# Reading a nanobody interface through its substitutions

The target is an NAD(P)-binding domain-containing protein from Sporidiobolaceae, possibly a single domain of it.

Target sequence: MSLPRLVIVGGSGRVAVKFTHTASSHFAIDSLVRNKDHFDAISKAGATPKLLSLEDASVEELARDFNGADAVLFAAGAGGKGGKERTVKVDQDGAIKVFDALESLSGPKPYLVLVGALDTRDLSKPAPAHYTEEDKEASKKAHDAIGAYYDAKLVADQNLSKRTSFPWTVLRPGHLLDDSAKGRVELGVTHMGGVTRDDVASTLLALFRLSPEQREQVRGRALDLVQGSDRDMPVDEAVKQALGSGESSL

Starting nanobody: QVQLQESGGGLVQAGGSLRLSCTVSGRTFDNLVLGWFRQAAGKGREFVAAMIVPFGSTYHTDSVKGRFTISKDSAKNTMYLQMNSLKPEDTAVYYCAHIEYFDFDNLDAGDINWGQGTQVTVSS

Predicted starting complex, target first:
Amino acid sequence: MSLPRLVIVGGSGRVAVKFTHTASSHFAIDSLVRNKDHFDAISKAGATPKLLSLEDASVEELARDFNGADAVLFAAGAGGKGGKERTVKVDQDGAIKVFDALESLSGPKPYLVLVGALDTRDLSKPAPAHYTEEDKEASKKAHDAIGAYYDAKLVADQNLSKRTSFPWTVLRPGHLLDDSAKGRVELGVTHMGGVTRDDVASTLLALFRLSPEQREQVRGRALDLVQGSDRDMPVDEAVKQALGSGESSL
Amino acid sequence: QVQLQESGGGLVQAGGSLRLSCTVSGRTFDNLVLGWFRQAAGKGREFVAAMIVPFGSTYHTDSVKGRFTISKDSAKNTMYLQMNSLKPEDTAVYYCAHIEYFDFDNLDAGDINWGQGTQVTVSS
Repeated sequence: MSLPRLVIVGGSGRVAVKFTHTASSHFAIDSLVRNKDHFDAISKAGATPKLLSLEDASVEELARDFNGADAVLFAAGAGGKGGKERTVKVDQDGAIKVFDALESLSGPKPYLVLVGALDTRDLSKPAPAHYTEEDKEASKKAHDAIGAYYDAKLVADQNLSKRTSFPWTVLRPGHLLDDSAKGRVELGVTHMGGVTRDDVASTLLALFRLSPEQREQVRGRALDLVQGSDRDMPVDEAVKQALGSGESSL
Repeated sequence: QVQLQESGGGLVQAGGSLRLSCTVSGRTFDNLVLGWFRQAAGKGREFVAAMIVPFGSTYHTDSVKGRFTISKDSAKNTMYLQMNSLKPEDTAVYYCAHIEYFDFDNLDAGDINWGQGTQVTVSS
């Protein structure tokens, strides 16, 4: 029996490589990367690397890569090269191109998980009602410090939120921690916080392993992911609780 | 516009320690992403460490993890790089940086405002 097929866009990222290590026994993974220097690490993690520059790829080329896939993980980012203007264009335009490619498929549509960011929001609107004064202060400082990062994530999230032709979920990790996996997270509508890369990878795997019926409960939702409070629970339990909650940070 | 002034470079023997300082003005210190880069002779500038000051979270490149520690004193608007167990391959010009774009997953930085740099030389 063959494994279900999953395509990673942005497969060389640290979260994506950690995901590949944990997911390769559950999925046949094609990992799209812009640089052949990453091929060995990806192969060692258990995936098939393929060279693809998201900036240069056409919608048609991406659609061919997604055709017949059961799932797609979008974990691409521009990195720091080329400045704010290039970063925003690559992060938002690249994501939109992937969404267009998924929309263009004539056969069954893969389940997309987009890796976004906690606190991606339109600052012209009031802060979320559940935010404490500490959350609002942290939010303001973070947007002052890295506003261009948030702006690109917001454009991508807003574009995706209008699409209904394929199943998708946005995972919104807090700031990434350099610690070892903790195995416990809070998932849903959260406060400001952080999360380890290993725990992001475990949460992604749990989302992709949901049944079709369970996926309908997270379809069209954005889920915040943090750790470090009394609300933390084992990753699989956190995902199950998120299914029932109906919460979305969109 | 942010202004950055490094100090603390010098000559040190292998195995020794050195602390670099970077005083920051022109912007609110606690609302910045700050970092250290280095450039060895004949090479490009490479990322060493960064701090998201509002969160207090720190990031270090793998080759310095465990040996170098980025830290801050917000009251003095100063960021530090404590360098222990220094090796000859750590020889470089070290730059304090204000980072306007930081990829927290891959530790890539863009839109960097640089300090003037301070030389660190590690002799065998």

Numbering is sequential along each chain, not by an antibody scheme. All structures and binding effects here are predictions, not experimental findings.

The nanobody's CDR3 lies against the target's glycine-rich loop around Gly79 and its basic residues Arg14 and Arg197. CDR1 and CDR2 meet the target helix carrying Lys141, and CDR2 also reaches a strand at His175. Each candidate is built from and compared with the parent sequence, the best design so far.

## Candidate 1: P54H and D111S

Binder Pro54 (CDR2) rests on target Lys141, while Asp111 (CDR3) contacts target Gly83 and hydrogen-bonds to the Lys84 backbone. Predicted effect on affinity: detrimental.

His54 reaches further along the helix, but Ser111 loses the hydrogen bond and most of the packing, which may outweigh that gain.

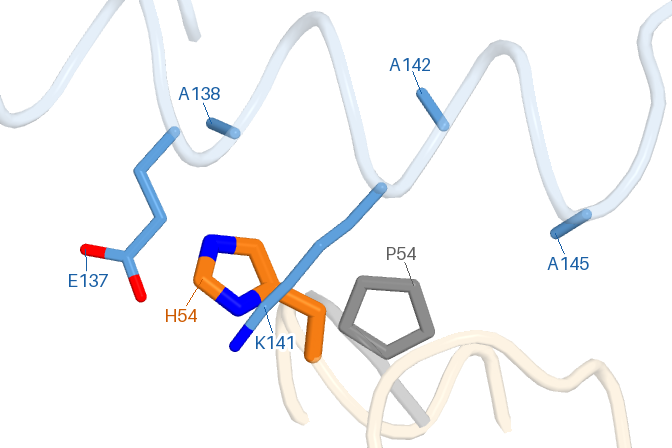
P54H near target Glu137, Ala138 and Lys141, with the old side chain gray, the new one orange and target residues blue. Here and below, any dashes link polar atoms that lie close in one sampled model; the text follows the consensus of the predictions, so the two can differ.

## Candidate 2: L107D

Leu107 in CDR3 leans on target Arg14. The L107D variant's predicted affinity decreases.

Asp107 forms a salt bridge with Arg14, but binder Asp105 and Asn106 each lose a hydrogen bond. The new charge pair may not repay the disturbance to its neighbors.

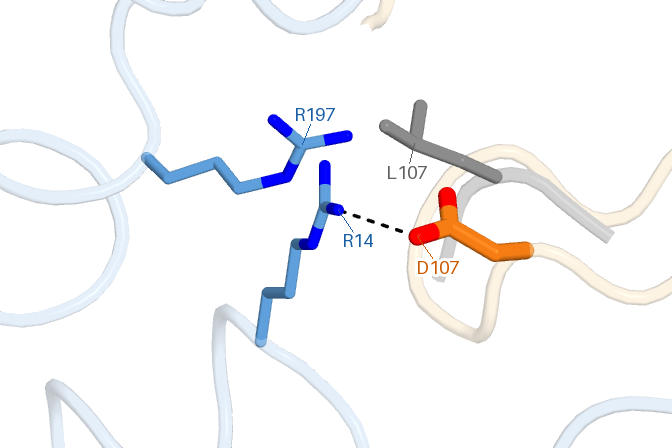
L107D beside target Arg14 and Arg197.

## Candidate 3: N31D, Y101T and L107W

Asn31 (CDR1) hydrogen-bonds to target Asp144, and Leu107 touches Arg14. Tyr101 (CDR3) lies against target Gly79, Gly80, Thr87 and Tyr149 and hydrogen-bonds to Asp91. The trio appears highly detrimental to predicted binding.

No reliable complex emerges. Losing the tyrosine ring and placing an acid near Asp144 are both plausible causes.

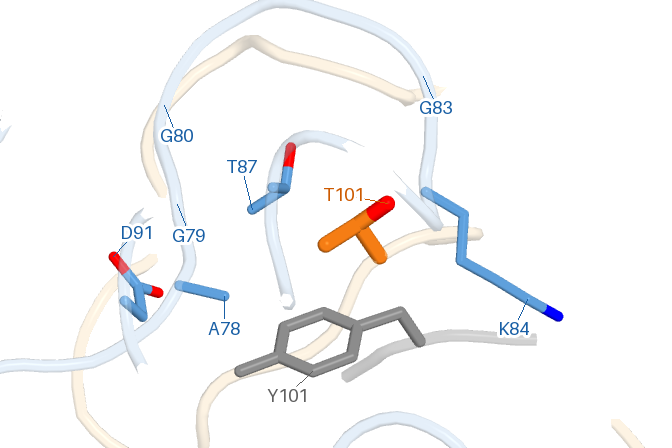
Y101T with target Gly79, Gly80, Thr87 and Asp91.

## Candidate 4: N31S, I52F and L107D

Asn31 contacts target Lys141 and Asp144, Ile52 (CDR2) has no consistent partner, and Leu107 sits on Arg14. Expected effect on affinity: beneficial. This becomes the parent sequence.

Phe52 packs against target Ala142, Ile146 and His175, Asp107 pairs with both arginines, and Ser31 only skims the helix. Since L107D alone fared worse, the ring's new hydrophobic contact is a likely contributor, though it is not isolated.

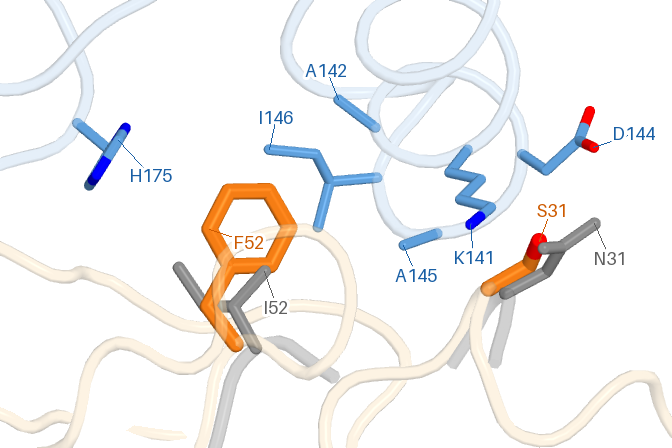
N31S and I52F near target Lys141, Asp144, Ile146 and His175.

## Candidate 5: D105S, D107E and G110K

In CDR3, Asp105 hydrogen-bonds to the backbone of target Arg14 and Val15 and pairs with Arg197. Asp107 pairs with both arginines, and Gly110 makes a backbone bond to target Gly80. The variant's computed affinity falls steeply.

Glu107 keeps both salt bridges and Lys110 still bonds to Gly80, but Ser105 retains only a backbone link to Arg14. The missing carboxylate, suited to both backbone amides and arginine, is the likeliest cause.

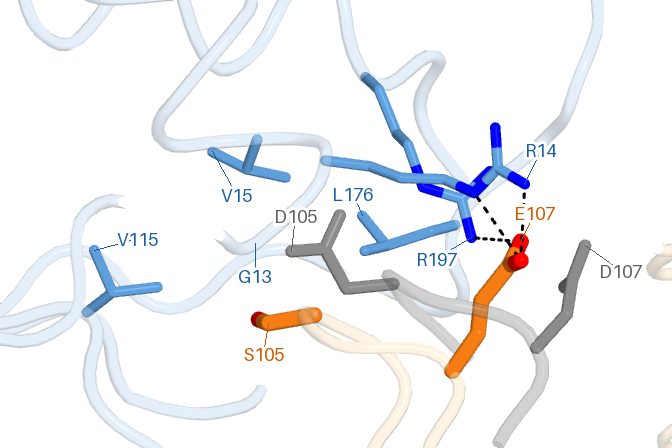
D105S and D107E with target Arg14, Val15 and Arg197.

## Candidate 6: S57N, E100K and G110E

Ser57 (CDR2) grazes target His175, Glu100 (CDR3) brushes Ala145 and Ile146, and Gly110 bonds to Gly80. These substitutions appear detrimental to modelled binding.

Asn57 and Glu110 add packing, while Lys100 stays peripheral. However, the backbone bonds from binder positions 110 and 105 to Gly80 and Arg197 disappear, suggesting a less well seated CDR3.

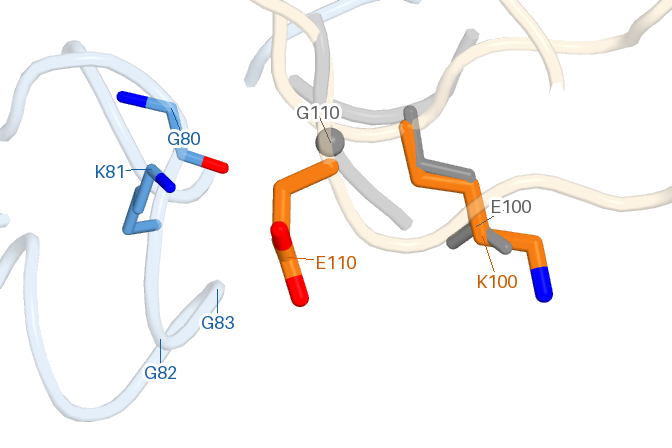
G110E and E100K, shown with the target's Gly80–Gly83 loop.

## Candidate 7: Y101I and D105P

Tyr101 occupies the glycine-rich loop, and Asp105 ties together target Arg14, Val15 and Arg197. Predicted effect on affinity: strongly detrimental.

The binder cannot be placed with confidence. Isoleucine lacks tyrosine's flat ring and hydroxyl, and proline has neither a charge nor a backbone NH, so both attachments probably suffer.

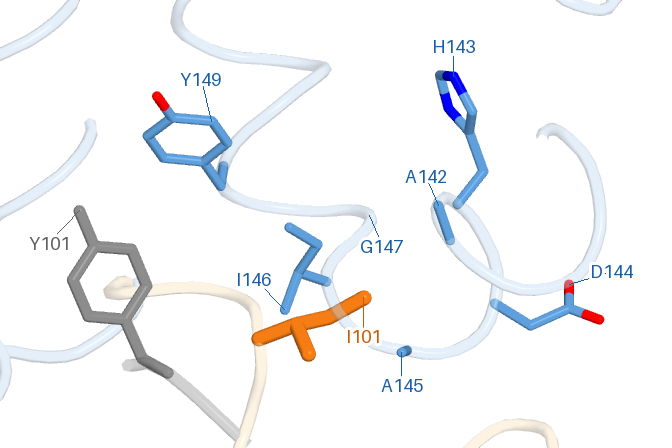
Y101I overlaid on the parent complex, near target Ala145, Ile146 and Tyr149.

## Candidate 8: Y101T

Tyr101 spans target Gly79, Gly80, Gly83, Thr87 and Tyr149, with a hydrogen bond to Asp91. The Y101T variant's predicted affinity drops sharply.

Of those partners, Thr101 keeps only Thr87. Glycines leave the backbone exposed for a ring to lie on, and threonine seems too short to cover it. This substitution could by itself account for candidate 3.

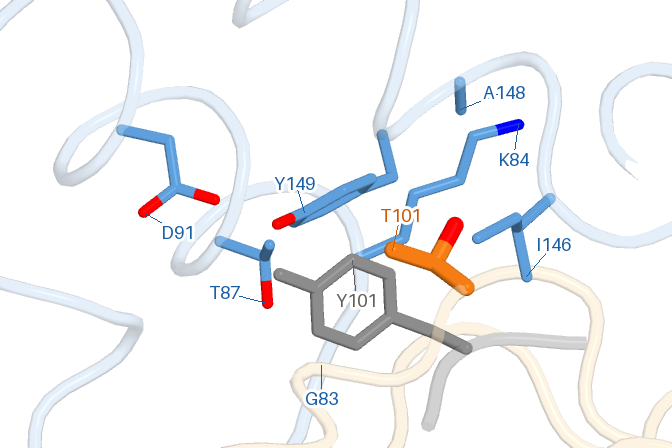
Y101T among target Gly83, Thr87, Asp91 and Tyr149.

## Candidate 9: S57N and D108Q

Ser57 lightly touches target His175, and Asp108 (CDR3) hydrogen-bonds to the Gly80 backbone. The pair appears inconsequential for predicted binding, and the parent sequence stays.

Asn57 packs more closely on His175, while Gln108 loses the hydrogen bond. The effects may be small or may cancel.

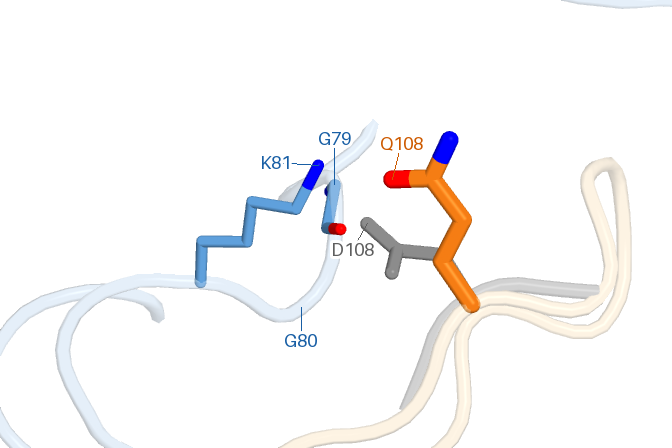
D108Q beside target Gly79, Gly80 and Lys81.

## Candidate 10: L32W, F52H and S57K

Leu32 (CDR1) brushes target Ala145, Phe52 covers Ala142, Ile146 and His175, and Ser57 skims His175. Computed effect on affinity: severely detrimental.

No dependable pose results. A polar histidine may suit the hydrophobic patch poorly, or the larger tryptophan and lysine may crowd it.

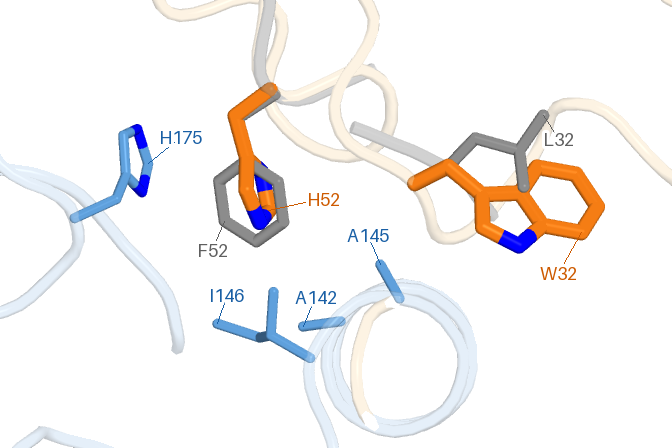
F52H and L32W overlaid on the parent complex, near target Ala142, Ala145, Ile146 and His175.

## Candidate 11: P54V

Pro54 contacts target Lys141 and Ala142. The P54V variant's predicted affinity increases, making it the parent sequence.

Val54 keeps both contacts and adds Ala138. Binder Asp30 and Glu100 also gain salt bridges to target Lys141 and Lys84. A compact, branched hydrophobe seems to fit this alanine-rich helix face well.

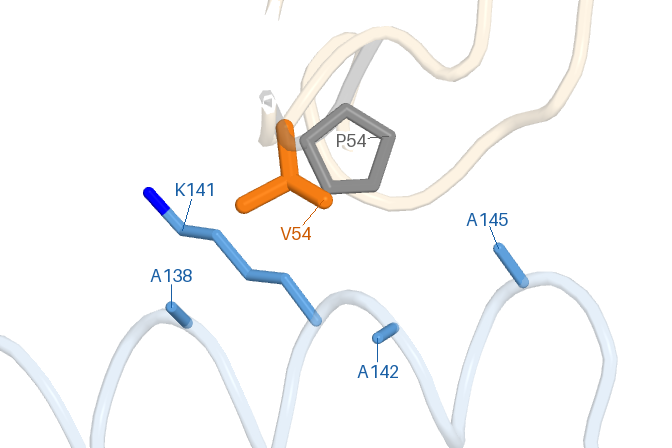
P54V against target Ala138, Lys141 and Ala142.

## Candidate 12: F55L, Y59V and D107S

In CDR2, Phe55 packs on target Ala142, His175 and Met192, and Tyr59 hydrogen-bonds to the Leu176 backbone. Asp107 pairs with Arg14. The combination appears very detrimental to modelled binding.

The pose shifts. Leu55 loses Met192, Val59 moves onto Arg14, and Ser107 replaces the salt bridge with a hydrogen bond. Binder Phe52 and Val54 also lose contacts, suggesting that the CDR2 packing is interdependent.

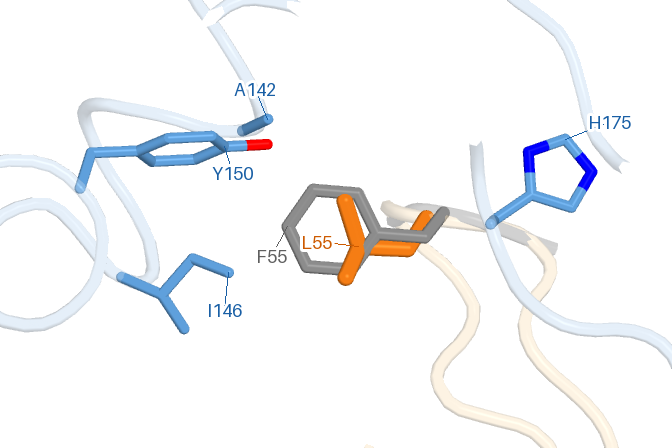
F55L near target Ala142, Ile146 and His175, with the parent binder overlaid on the variant's pose.

## Candidate 13: F55L, D103Q and D107Y

Phe55 sits between the target's helix and Met192, Asp103 (CDR3) has no stable contact, and Asp107 engages Arg14. Expected effect on affinity: strongly detrimental.

The modelled placement is unreliable. As in candidate 12, the ring at 55 and the acid at 107 are removed together, so their roles cannot be separated.

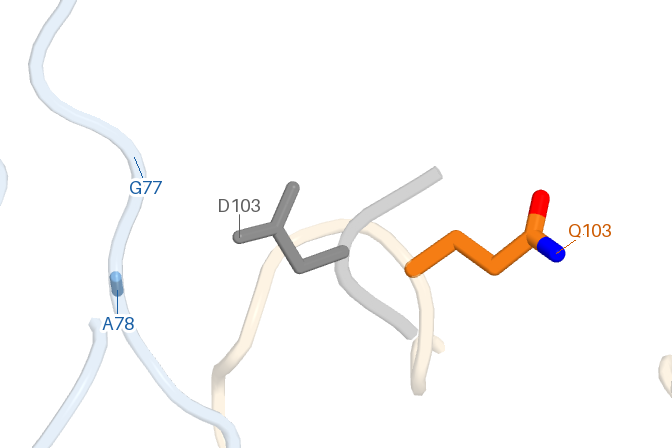
D103Q overlaid on the parent complex, beside target Gly77 and Ala78.

## Candidate 14: S57Q and Y59W

Ser57 grazes target His175 and Leu176, while Tyr59 bonds to the Leu176 backbone. The variant's predicted affinity declines greatly.

Gln57 now bonds to that backbone, but Trp59 makes only glancing contacts. Tyrosine's hydroxyl and narrower ring may be hard to replace, although the glutamine could share the blame.

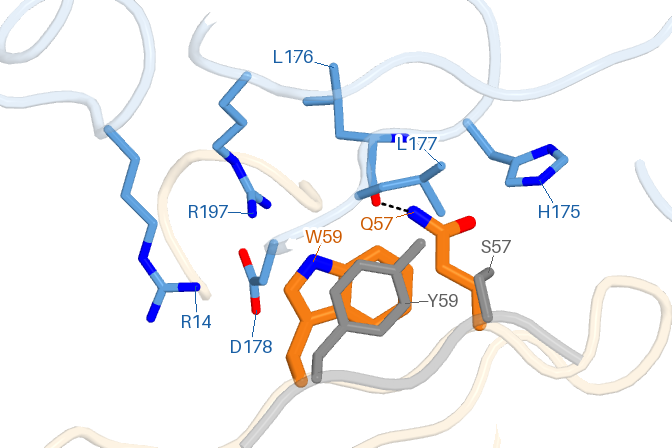
S57Q and Y59W near target His175, Leu176 and Asp178.

## Candidate 15: D103N and D108E

Asp103 lacks a steady partner, and Asp108 contacts target Gly79 and the Gly80 backbone. The pair appears beneficial to predicted binding, and both enter the parent sequence.

Asn103 lightly touches Gly77, Gly79 and Gly80, while Glu108 keeps Gly79 but loses the hydrogen bond. These contacts do not explain the gain. Removing an unpaired charge from an acidic CDR3 might help.

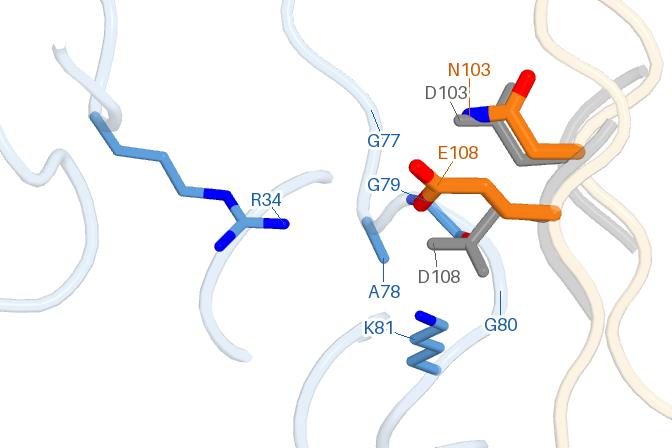
D103N and D108E along the target's Gly77–Lys81 loop.

## Candidate 16: D30E, S31A and D107E

Asp30 (CDR1) pairs with target Lys141, Ser31 skims the same helix, and Asp107 pairs with Arg14. Predicted effect on affinity: essentially none, so the parent sequence is retained.

Glu30 preserves its salt bridge, and Ala31 packs on Lys141. Glu107 adds a bridge to Arg197 but approaches target Asp178, where repulsion may offset the gain.

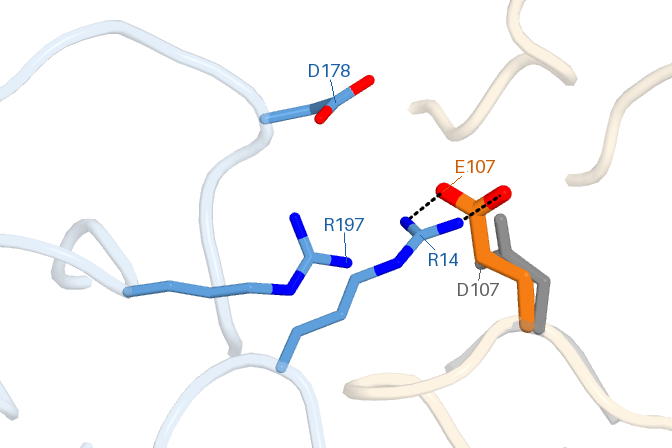
D107E among target Arg14, Asp178 and Arg197.

## The resulting design

Candidate 15 is the best overall, carrying N31S, I52F, P54V, D103N, L107D and D108E. Its interface is confidently modelled, and its predicted binding is far better than that of the starting nanobody.

Final sequence: QVQLQESGGGLVQAGGSLRLSCTVSGRTFDSLVLGWFRQAAGKGREFVAAMFVVFGSTYHTDSVKGRFTISKDSAKNTMYLQMNSLKPEDTAVYYCAHIEYFNFDNDEAGDINWGQGTQVTVSS

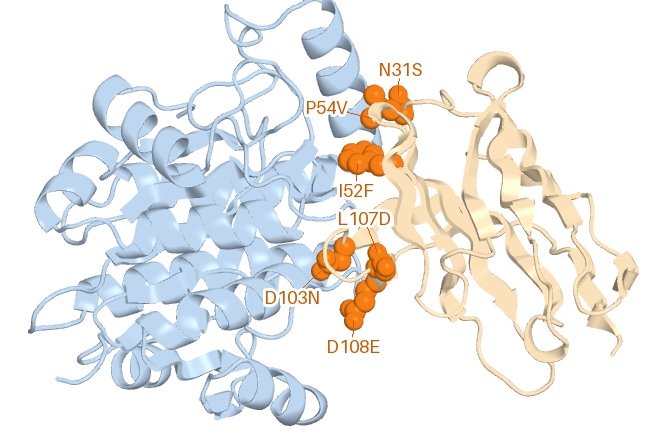
The final complex, with the target pale blue, the binder pale orange and side chains that differ from the start as orange spheres.

## What this target wants

In CDR3, the predictions favor Tyr101 against the target's glycine-rich loop and Asp105 between its Arg14–Val15 backbone and Arg197. Binder Phe104, never varied, also contacts target Ile146 and Arg197.

In CDR2, they favor hydrophobic Phe52, Val54 and Phe55 around target Ala142, with Tyr59 bonding to the Leu176 backbone. Either acid seems acceptable at binder positions 30 and 107, facing target Lys141 and Arg14, although Asp107 is unfavorable when added alone to the starting design. Neutral Asn103 and Glu108 are favored as a pair.

The models argue against shrinking Tyr101 and, less directly, against removing the acid at 105 or replacing the CDR2 aromatics. They also suggest avoiding new contacts that come at the expense of CDR3's existing hydrogen bonds to Arg197.